Scientist: The target is galactose-binding lectin l-1 from eels (Anguilliformes): MDFVEVKNLIMKSGMELKVNGVFNANPERFSINVGHSTEEIAVHVDVRFSYLSDKRQLIINHKTGDAWQEEQRDARFPFTAGQAFQVSVVFNFDTFDIYLPDGQVAHFTNHLGAQEYKYIFFVGDATVKNISVNVADKPTKR

The starting binder is an antibody Fv: VH: QVQLVQSGAEVKKPGASVKVSCKAFGYTSTSYKMHWVRQAPGQGLEWVGWISPDGDKTNYAQKFQGRVTMTRDTSISTAYMELSRLRSDDTAVYYCARDDHLFLPLDIWGQGTMVTVSS VL: DIQMTQSPSSVSASVGDRVTIACRASESVNRFLNWYQQRPGKAPQLLIYAGSHLKSGVPSRFSGSGSGTDFTLTINSLQPEDFATYYCQQVYRNPLTFGGGTKLEIK

Predicted starting complex, target first:
């Protein structure tokens, strides 16, 4: 289990956060987080291999007002323990588009409503190898 | 408005069991673990264990293994801790506390339940 | 089990002083270390999590630092309401052990 913070990277509308990493051999969970702080999170992407009672479950949520909000649960789970992965989070006006390793896309509303986010962090059972924030060139249909 | 409300104080004899309840208000309890922590009079905090949001998994400190049982009823947002074969050194205030599973902090605590074990 | 050693066990200080409390883990806990304040007769309250992150609503005179095995809690410009006992807790690996506590007395 690890906790990694990224400073000096700003997510503005039209930008893509690309995360390359390797899951541990026996991971429980790993999350990608973009927001204002650890207490104000605009998008929380939680990959649950076996965490509490969840097995192979993708959860997307946001956090504000001292509480996690309503979970968006996605049964698509294109993640493999012990293997390398790439996940992209595209921030596009009122939404986040989360590109999964197999190219499928999950959509999540920008509930916090900010124009930029300066805090990115990762928690869990993976080693983050490379992180970049660039102008997105991925196709989106909005 | 987020709070944890525990059952009232208990007085028990050695060898008995006690069951303490902890009811959650103002949040979706099925998204959070519940921990139990005790404090003997004049002493420090001691972690007892945790129960998963749905009640299916537990983890207990070794000194309580075999004597403690944690359960929960998600339909009424209530967690329970039962301690059996009580002895005088189990006299303590028992706290429940919520776990934000992202960083595992105990961010919201119940008011505590005094359990007194005396002959 | 990861043992947590807190020092000092008690400290007496004046309003306006700077107080530093140490917590040492028997093995690395990364940044998974919390600090709690417990006022007499009350439940503990979370002050700091992940070693250095201040819980929302906690006064800025509190700060935490450290990673691995050595952590500190610092109170700048001590106030009368800071009279309490302070606990560290590692949340890296079960069992989630607490330090022995530091009682802060204000003159």
């Amino acid at each position: 289990m690890d906790f990694v913070e990224v400073k000096n990277l700003i997510m503005k509308s039209g930008m893509e956060l690309k995360v390359n990493g390797v899951f541990n051999a026996n991971p429980e969970r790993f999350s990608i987080n973009v927001g204002h702080s650890t207490e104000e999170i605009a998008v929380h992407v939680d990959v649950r291999f076996s965490y509490l009672s969840d097995k192979r479950q993708l959860i997307i949520n946001h956090k504000t007002g001292d509480a996690w909000q309503e979970e968006q649960r996605d049964a698509r789970f294109p993640f493999t323990a012990g293997q390398a992965f790439q996940v992209s989070v595209v921030f596009n006006f009122d939404t986040f588009d989360i590109y999964l390793p197999d190219g499928q896309v999950a959509h999540f509303t920008n509930h916090l409503g900010a124009q930029e986010y300066k805090y990115i962090f990762f928690v869990g059972d993976a080693t983050v190898k490379n992180i970049s924030v660039n102008v997105a060139d991925k196709p989106t249909k909005r | 408005q987020v709070q944890l409300v525990q059952s009232g104080a208990e007085v028990k004899k050695p060898g008995a069991s006690v069951k303490v309840s902890c009811k959650a208000f103002g949040y979706t309890s099925t998204s959070y673990k519940m921990h139990w922590v005790r404090q003997a009079p004049g002493q420090g905090l001691e972690w007892v264990g945790w129960i998963s949001p749905d009640g299916d998994k537990t983890n207990y400190a070794q000194k309580f293994q075999g004597r403690v049982t944690m359960t929960r009823d998600t339909s009424i947002s209530t967690a329970y801790m039962e301690l059996s074969r009580l002895r005088s050194d189990d006299t303590a205030v028992y706290y429940c506390a919520r776990d934000d599973h992202l960083f595992l902090p105990l961010d919201i605590w119940g008011q505590g339940t005094m359990v007194t074990v005396s002959s | 089990d990861i043992q947590m050693t807190q020092s000092p066990s008690s400290v007496s200080a004046s309003v306006g002083d700077r107080v530093t409390i140490a917590c040492r883990a028997s093995e690395s806990v990364n940044r998974f270390l919390n600090w709690y304040q417990q006022r007499p007769g009350k439940a503990p309250q979370l002050l700091i999590y992940a070693g250095s992150h201040l819980k929302s609503g906690v006064p800025s005179r509190f700060s935490g630092s450290g990673s691995g095995t050595d952590f500190t809690l610092t109170i700048n410009s001590l106030q009368p309401e800071d009279f309490a006992t302070y606990y560290c807790q590692q949340v890296y690996r079960n069992p989630l052990t607490f330090g022995g506590g530091t009682k802060l007395e204000i003159k």

Where do they meet?

Colleague: Numbering runs sequentially along each chain; binder residues carry VH or VL, and the rest are the target's. CDR-H3 lies against strands bearing H44, F121 and V123, and reaches loop residues Y51 and W68. CDR-H1 and CDR-H2 meet L52, while VL covers the N-terminal stretch around F3 and the acidic E5, E39 and D66. Every structure and every effect on binding here comes from computation, with no experiment behind it.

Scientist: The first round is VH P53→D/H101→Y. The proline rests on L52, and the histidine lies against Y51, its backbone hydrogen-bonded to R29 and Y51. What happens?

Colleague: The pair scores above the start and becomes the current lead. VH D53 has no steady contact, but VH Y101 hydrogen-bonds to H44 and nestles among H44, Y51 and W68. The larger ring may fill that aromatic pocket better, though this round cannot separate the mutations.

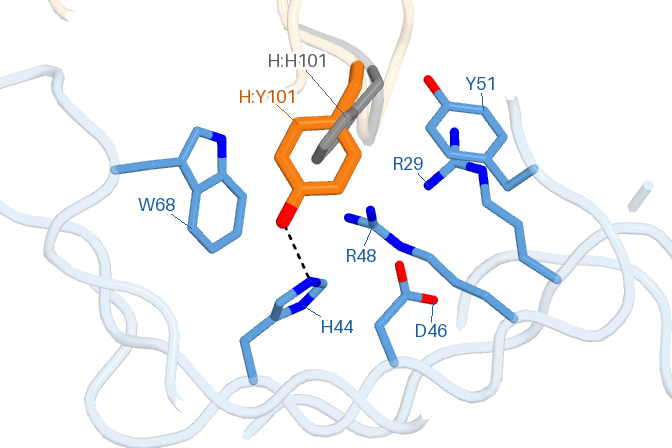
VH H101→Y is shown with R29, H44, Y51 and W68, the old side chain in gray, the new in orange and target residues in blue. The close-ups each come from a single predicted structure, whose polar contacts are dashed; a bond that most other predictions lack is treated as absent in the text.

Scientist: What about VL R31→Q/Y49→A? The arginine touches F3 and forms a salt bridge with E5; the framework tyrosine packs against and hydrogen-bonds to T38 and E39.

Colleague: Predicted affinity is far lower than the current lead's. VL Q31 keeps F3 but loses the salt bridge, and VL A49 no longer reaches the target. Either loss could be responsible, or both.

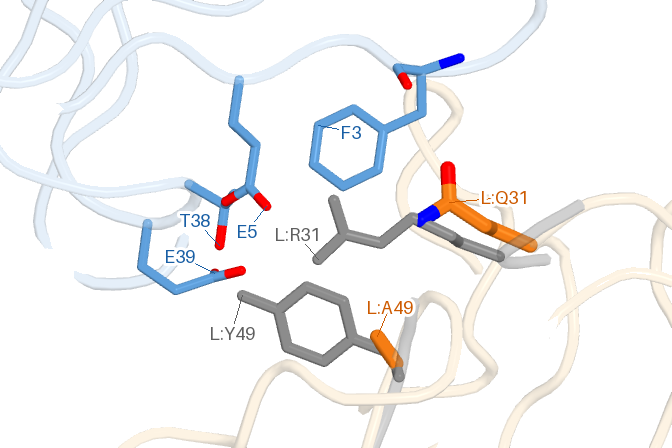
VL R31→Q/Y49→A appears with target F3, E5, T38 and E39.

Scientist: VL Y92→T replaces a CDR-L3 ring that leans on M1. How does it fare?

Colleague: It scores about level, so the current lead stays. Threonine loses the M1 contact, which suggests that this packing at the chain's tip contributes little.

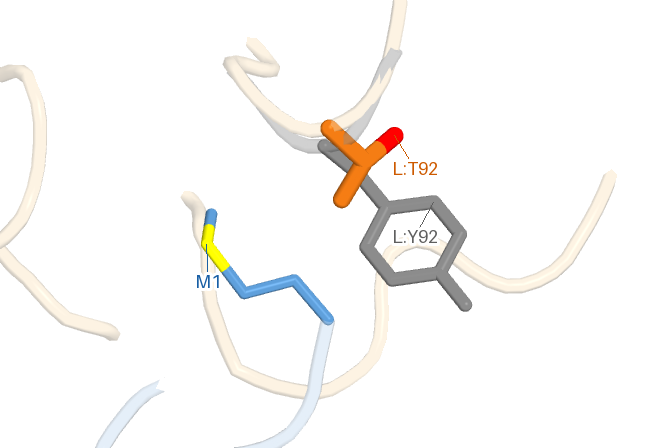
VL Y92→T is drawn beside target M1.

Scientist: In CDR-H3, VH D100 forms a salt bridge with K63 and a hydrogen bond with W68, while VH L102 sits against W68, F121 and V123. What does VH D100→I/L102→M do?

Colleague: It falls far below the current lead. Methionine keeps the leucine's partners and adds N33 and H44, but isoleucine only grazes K63, D66 and W68. Between them, VH Y101 loses its hydrogen bonds to R29 and H44. Disrupted polar contacts are a likely cause, though neither mutation can be blamed alone.

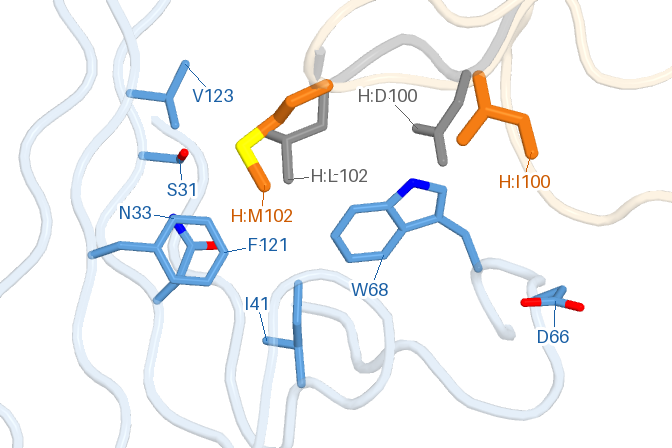
VH D100→I/L102→M is shown among target N33, D66, W68, F121 and V123.

Scientist: And VH D53→E, lengthening a CDR-H2 side chain that has no steady partner?

Colleague: Predicted affinity is lower. Glutamate reaches L52 and hydrogen-bonds to S53, but also approaches the target's D54, and VH K33 loses a hydrogen bond to Y51. Repulsion between the acids may outweigh the added contacts.

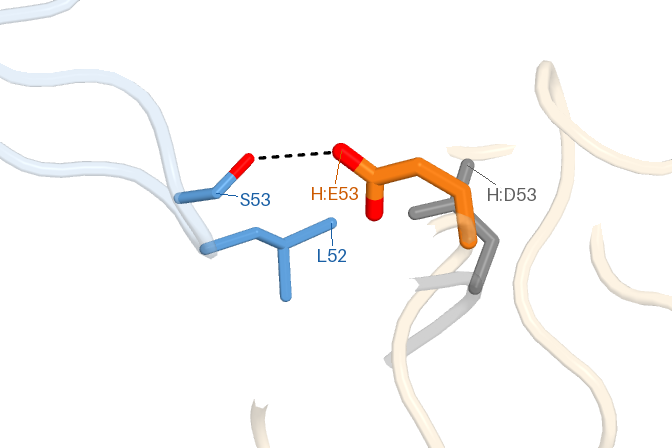
VH D53→E appears beside target L52 and S53.

Scientist: VH D53→H/F103→L changes that same aspartate, along with a phenylalanine lying against F3, T38, F121 and V123. What is the result?

Colleague: Predicted affinity is essentially unchanged, and neither mutation is kept. Histidine touches L52, and leucine retains the phenylalanine's partners. The hydrophobic patch seems to accept a branched aliphatic side chain, although opposing effects could be cancelling.

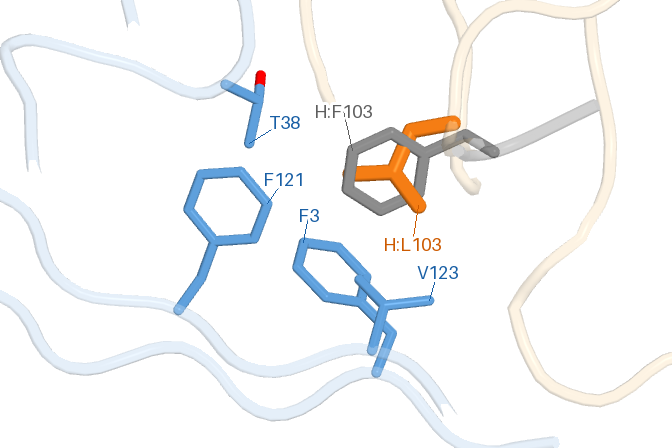
VH F103→L is drawn with target F3, T38, F121 and V123.

Scientist: Take VH Y101→W with VL S56→N. The tyrosine sits among H44, Y51 and W68, bonding to H44 and, through its backbone, R29. The serine's backbone bonds to E39.

Colleague: That scores below the current lead. Tryptophan stays in the pocket without the tyrosine's hydrogen bonds, while asparagine touches E39 and bonds to D66 instead. Bulk may be a poor substitute for the hydroxyl, but the VL mutation could also contribute.

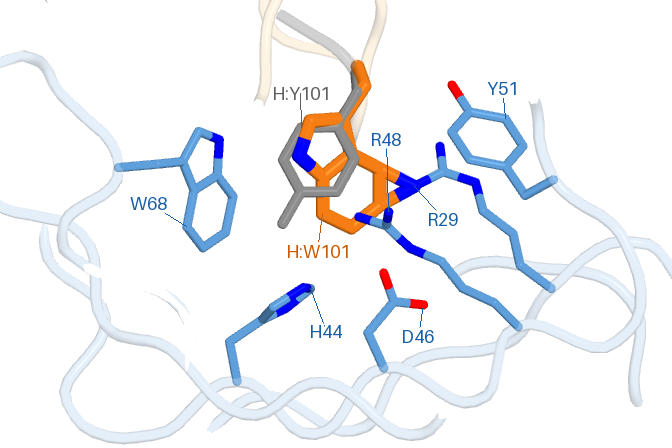
VH Y101→W is shown among target R29, H44, Y51 and W68.

Scientist: What if that tyrosine, with the same pocket contacts, returns to histidine through VH Y101→H alone?

Colleague: Predicted affinity is lower. Histidine bonds to R29 and Y51 and touches Y51 and W68, but loses H44 altogether. This round isolates the position, so tyrosine is preferred here, probably because it spans the pocket to H44.

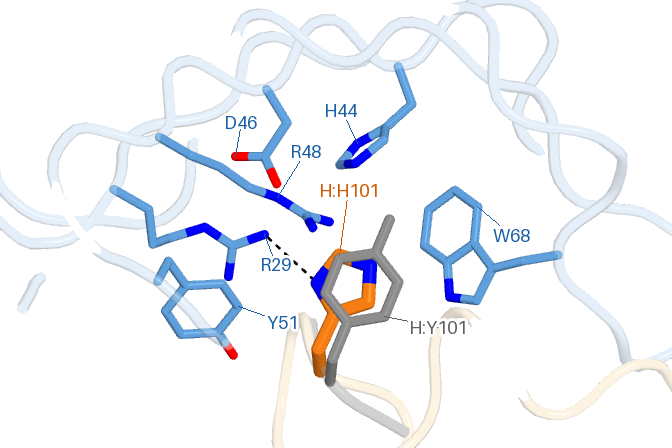
VH Y101→H appears with target R29, H44, Y51 and W68.

Scientist: How about VL V29→I/R31→K in CDR-L1? The valine has no steady contact, and the arginine engages F3 and E5.

Colleague: It roughly ties with the current lead, which stands. Isoleucine also stays off the target, while lysine preserves both the F3 packing and the E5 salt bridge. Either positive side chain appears to serve.

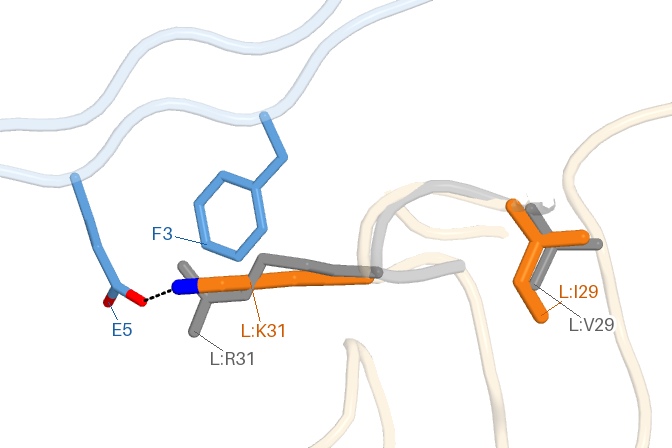
VL V29→I/R31→K is drawn with target F3 and E5.

Scientist: VH F103→M comes with VL V91→W. The phenylalanine covers F3, T38, F121 and V123, and the valine just brushes M1. Where does that land?

Colleague: Below the current lead. Tryptophan settles against M1, but methionine loses F121. A flexible chain may cover the patch less well, or the bulky tryptophan may disturb neighboring loops; the pairing leaves that open.

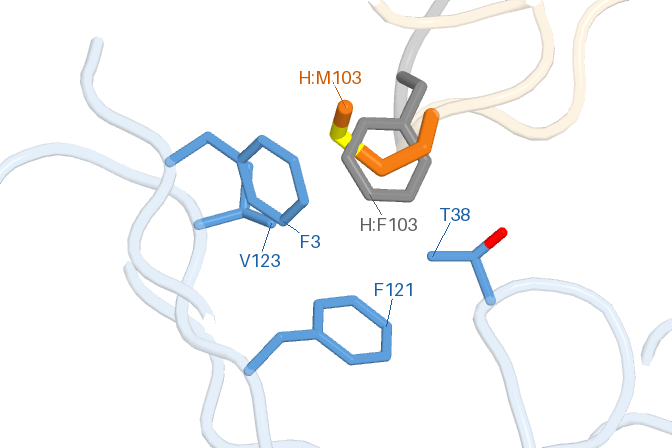
VH F103→M is shown against target F3, T38, F121 and V123.

Scientist: And VL R31→I by itself, replacing the arginine that touches F3 and pairs with E5?

Colleague: It scores far below the current lead. Isoleucine still touches F3, but the salt bridge disappears, VL F32 loses D2 and F3, and VL A50 loses F3. Together with the lysine and glutamine variants, this suggests that a positive charge facing E5 helps seat VL.

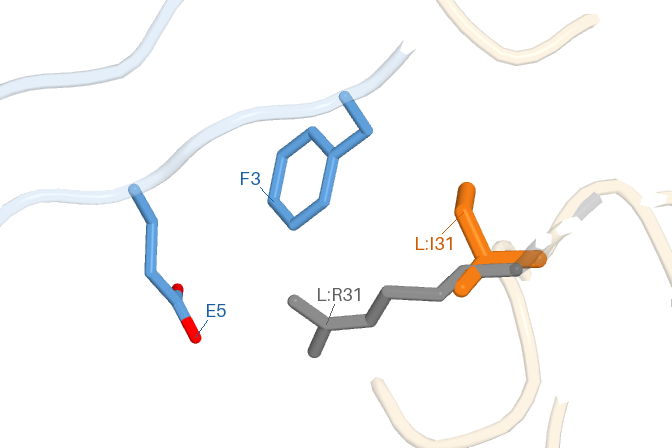
VL R31→I appears beside target F3 and E5.

Scientist: VH P105→Y changes a CDR-H3 proline with no steady target contact. What follows?

Colleague: Predicted affinity is higher, making this the current lead. The tyrosine only skims E39, K63 and D66. Nearby, VH Y101 gains hydrogen bonds to D46 and R48, while VH D100 trades its K63 salt bridge and side-chain bond to W68 for a backbone bond to W68. The benefit may come from the loop resettling, since the tyrosine's own contacts explain little.

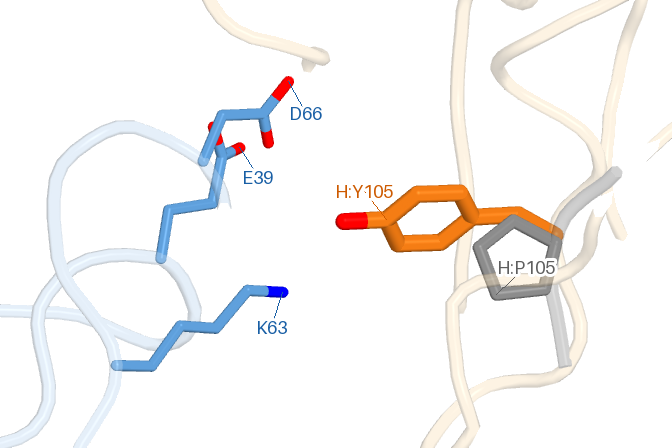
VH P105→Y is drawn with target E39, K63 and D66.

Scientist: What does VL N94→D do, at a CDR-L3 position that also lacks a steady partner?

Colleague: It makes no appreciable difference and is not carried forward. Aspartate finds no partner either, so its charge is probably too distant to matter.

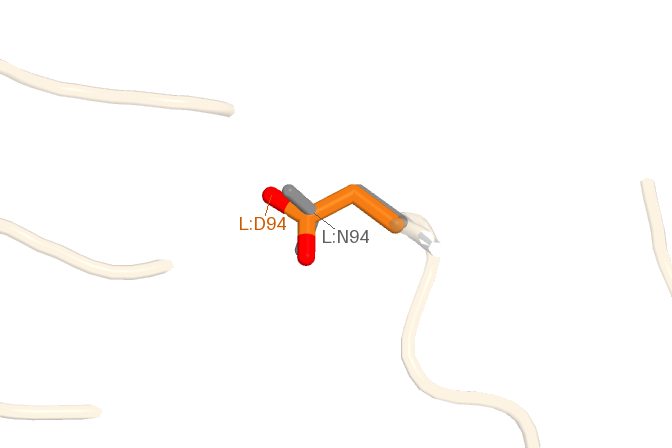
VL N94→D is shown with no target residue near enough to draw.

Scientist: In CDR-L2, VL H53 rests on F3 and hydrogen-bonds to E5. How does VL H53→Q compare?

Colleague: It scores on a par with the current lead, and histidine stays. Glutamine makes only glancing contact with F3, E5, T38 and Y119, so this hydrogen bond to E5 seems more dispensable than the salt bridge from VL R31.

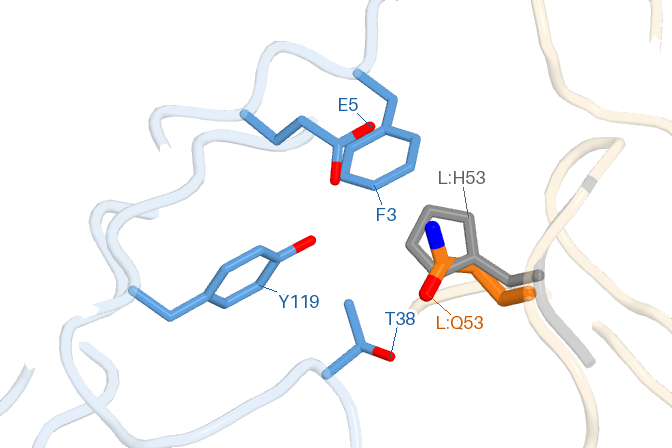
VL H53→Q appears among target F3, E5, T38 and Y119.

Scientist: Consider VH Y32→V with VL F32→T. The tyrosine lies against W68 and bonds to its backbone; the phenylalanine covers M1, D2, F3 and V123.

Colleague: Predicted affinity is lower. Valine merely brushes L52, and threonine scarcely reaches M1 and F3. Small branched side chains probably cannot cover the surfaces the rings did, though the cost of each is unresolved.

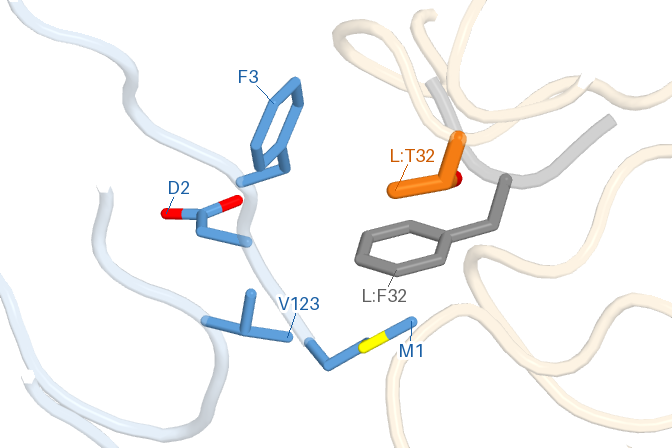
VL F32→T is drawn with target M1, D2, F3 and V123.

Scientist: What about VH K33→H, where the CDR-H1 lysine leans on L52?

Colleague: It scores above the current lead and takes its place. Histidine contacts Y51 as well as L52. VH D53 now hydrogen-bonds to S53 and VH T30 meets W68, although VH S31 loses its bonds to R48, Y51 and E71. A compact ring plausibly fits this target loop better than a long, charged chain.

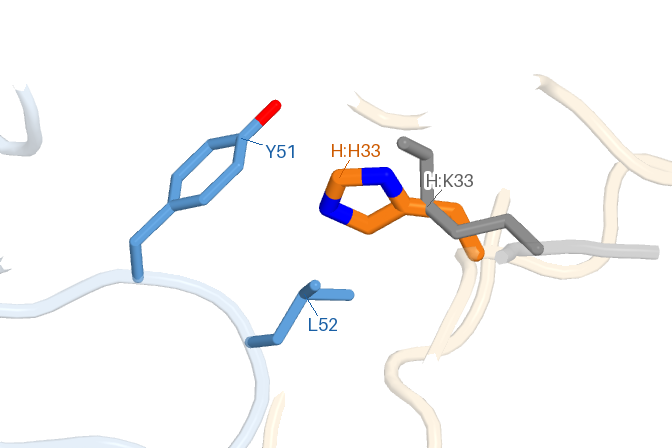
VH K33→H is shown beside target Y51 and L52.

Scientist: In the current lead, VH Y105 hydrogen-bonds to K63. What happens with VH Y105→K?

Colleague: Predicted affinity is lower. Lysine forms salt bridges with E39 and D66 but sits near the positive K63, and VH H33 loses its packing against Y51. Repulsion and the cost of stripping water from the charge may outweigh the new bridges.

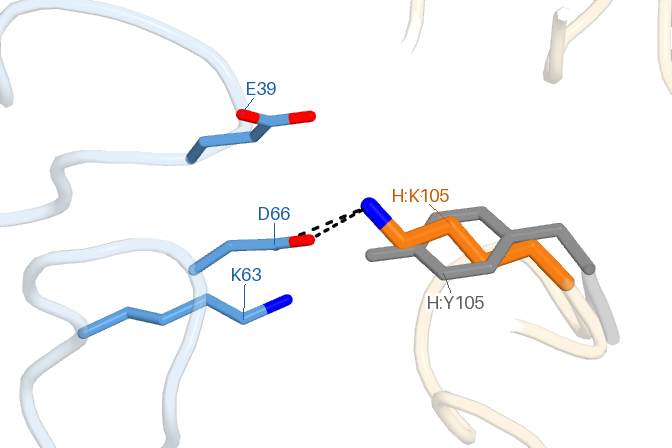
VH Y105→K appears with target E39, K63 and D66.

Scientist: Which design is best overall?

Colleague: The one carrying VH K33→H/P53→D/H101→Y/P105→Y, with VL unchanged. It scores far above the start, and its interface is predicted with confidence: VH: QVQLVQSGAEVKKPGASVKVSCKAFGYTSTSYHMHWVRQAPGQGLEWVGWISDDGDKTNYAQKFQGRVTMTRDTSISTAYMELSRLRSDDTAVYYCARDDYLFLYLDIWGQGTMVTVSS VL: DIQMTQSPSSVSASVGDRVTIACRASESVNRFLNWYQQRPGKAPQLLIYAGSHLKSGVPSRFSGSGSGTDFTLTINSLQPEDFATYYCQQVYRNPLTFGGGTKLEIK

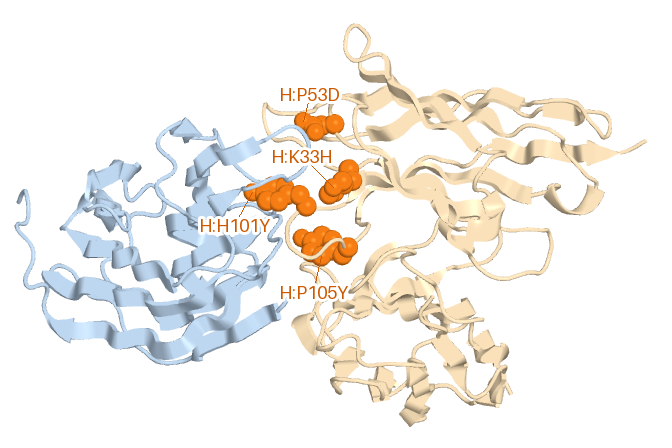
The whole final complex has the target in pale blue and the binder in pale orange, with side chains that differ from the start as orange spheres.

Scientist: So what does this target want from a binder?

Colleague: The predictions favor a CDR-H3 with tyrosine at VH 101, reaching H44 between Y51 and W68, followed by hydrophobic side chains over F121 and V123: leucine at VH 102 and phenylalanine, or perhaps leucine, at VH 103. They prefer tyrosine to proline or lysine at VH 105, histidine to lysine at VH 33, and aspartate to the longer glutamate at VH 53.

On VL, they favor a positive charge at position 31 facing E5. The rings at VH 32, VL 32 and VL 49 and the aspartate at VH 100 also look worth keeping, though that evidence comes from paired mutations. VL 53, 92 and 94 tolerate the substitutions tried. The things to avoid are leaving E5 without its salt bridge, shrinking the aromatics around the central loop, and placing a like charge beside the target's D54 or K63, even when doing so adds contacts.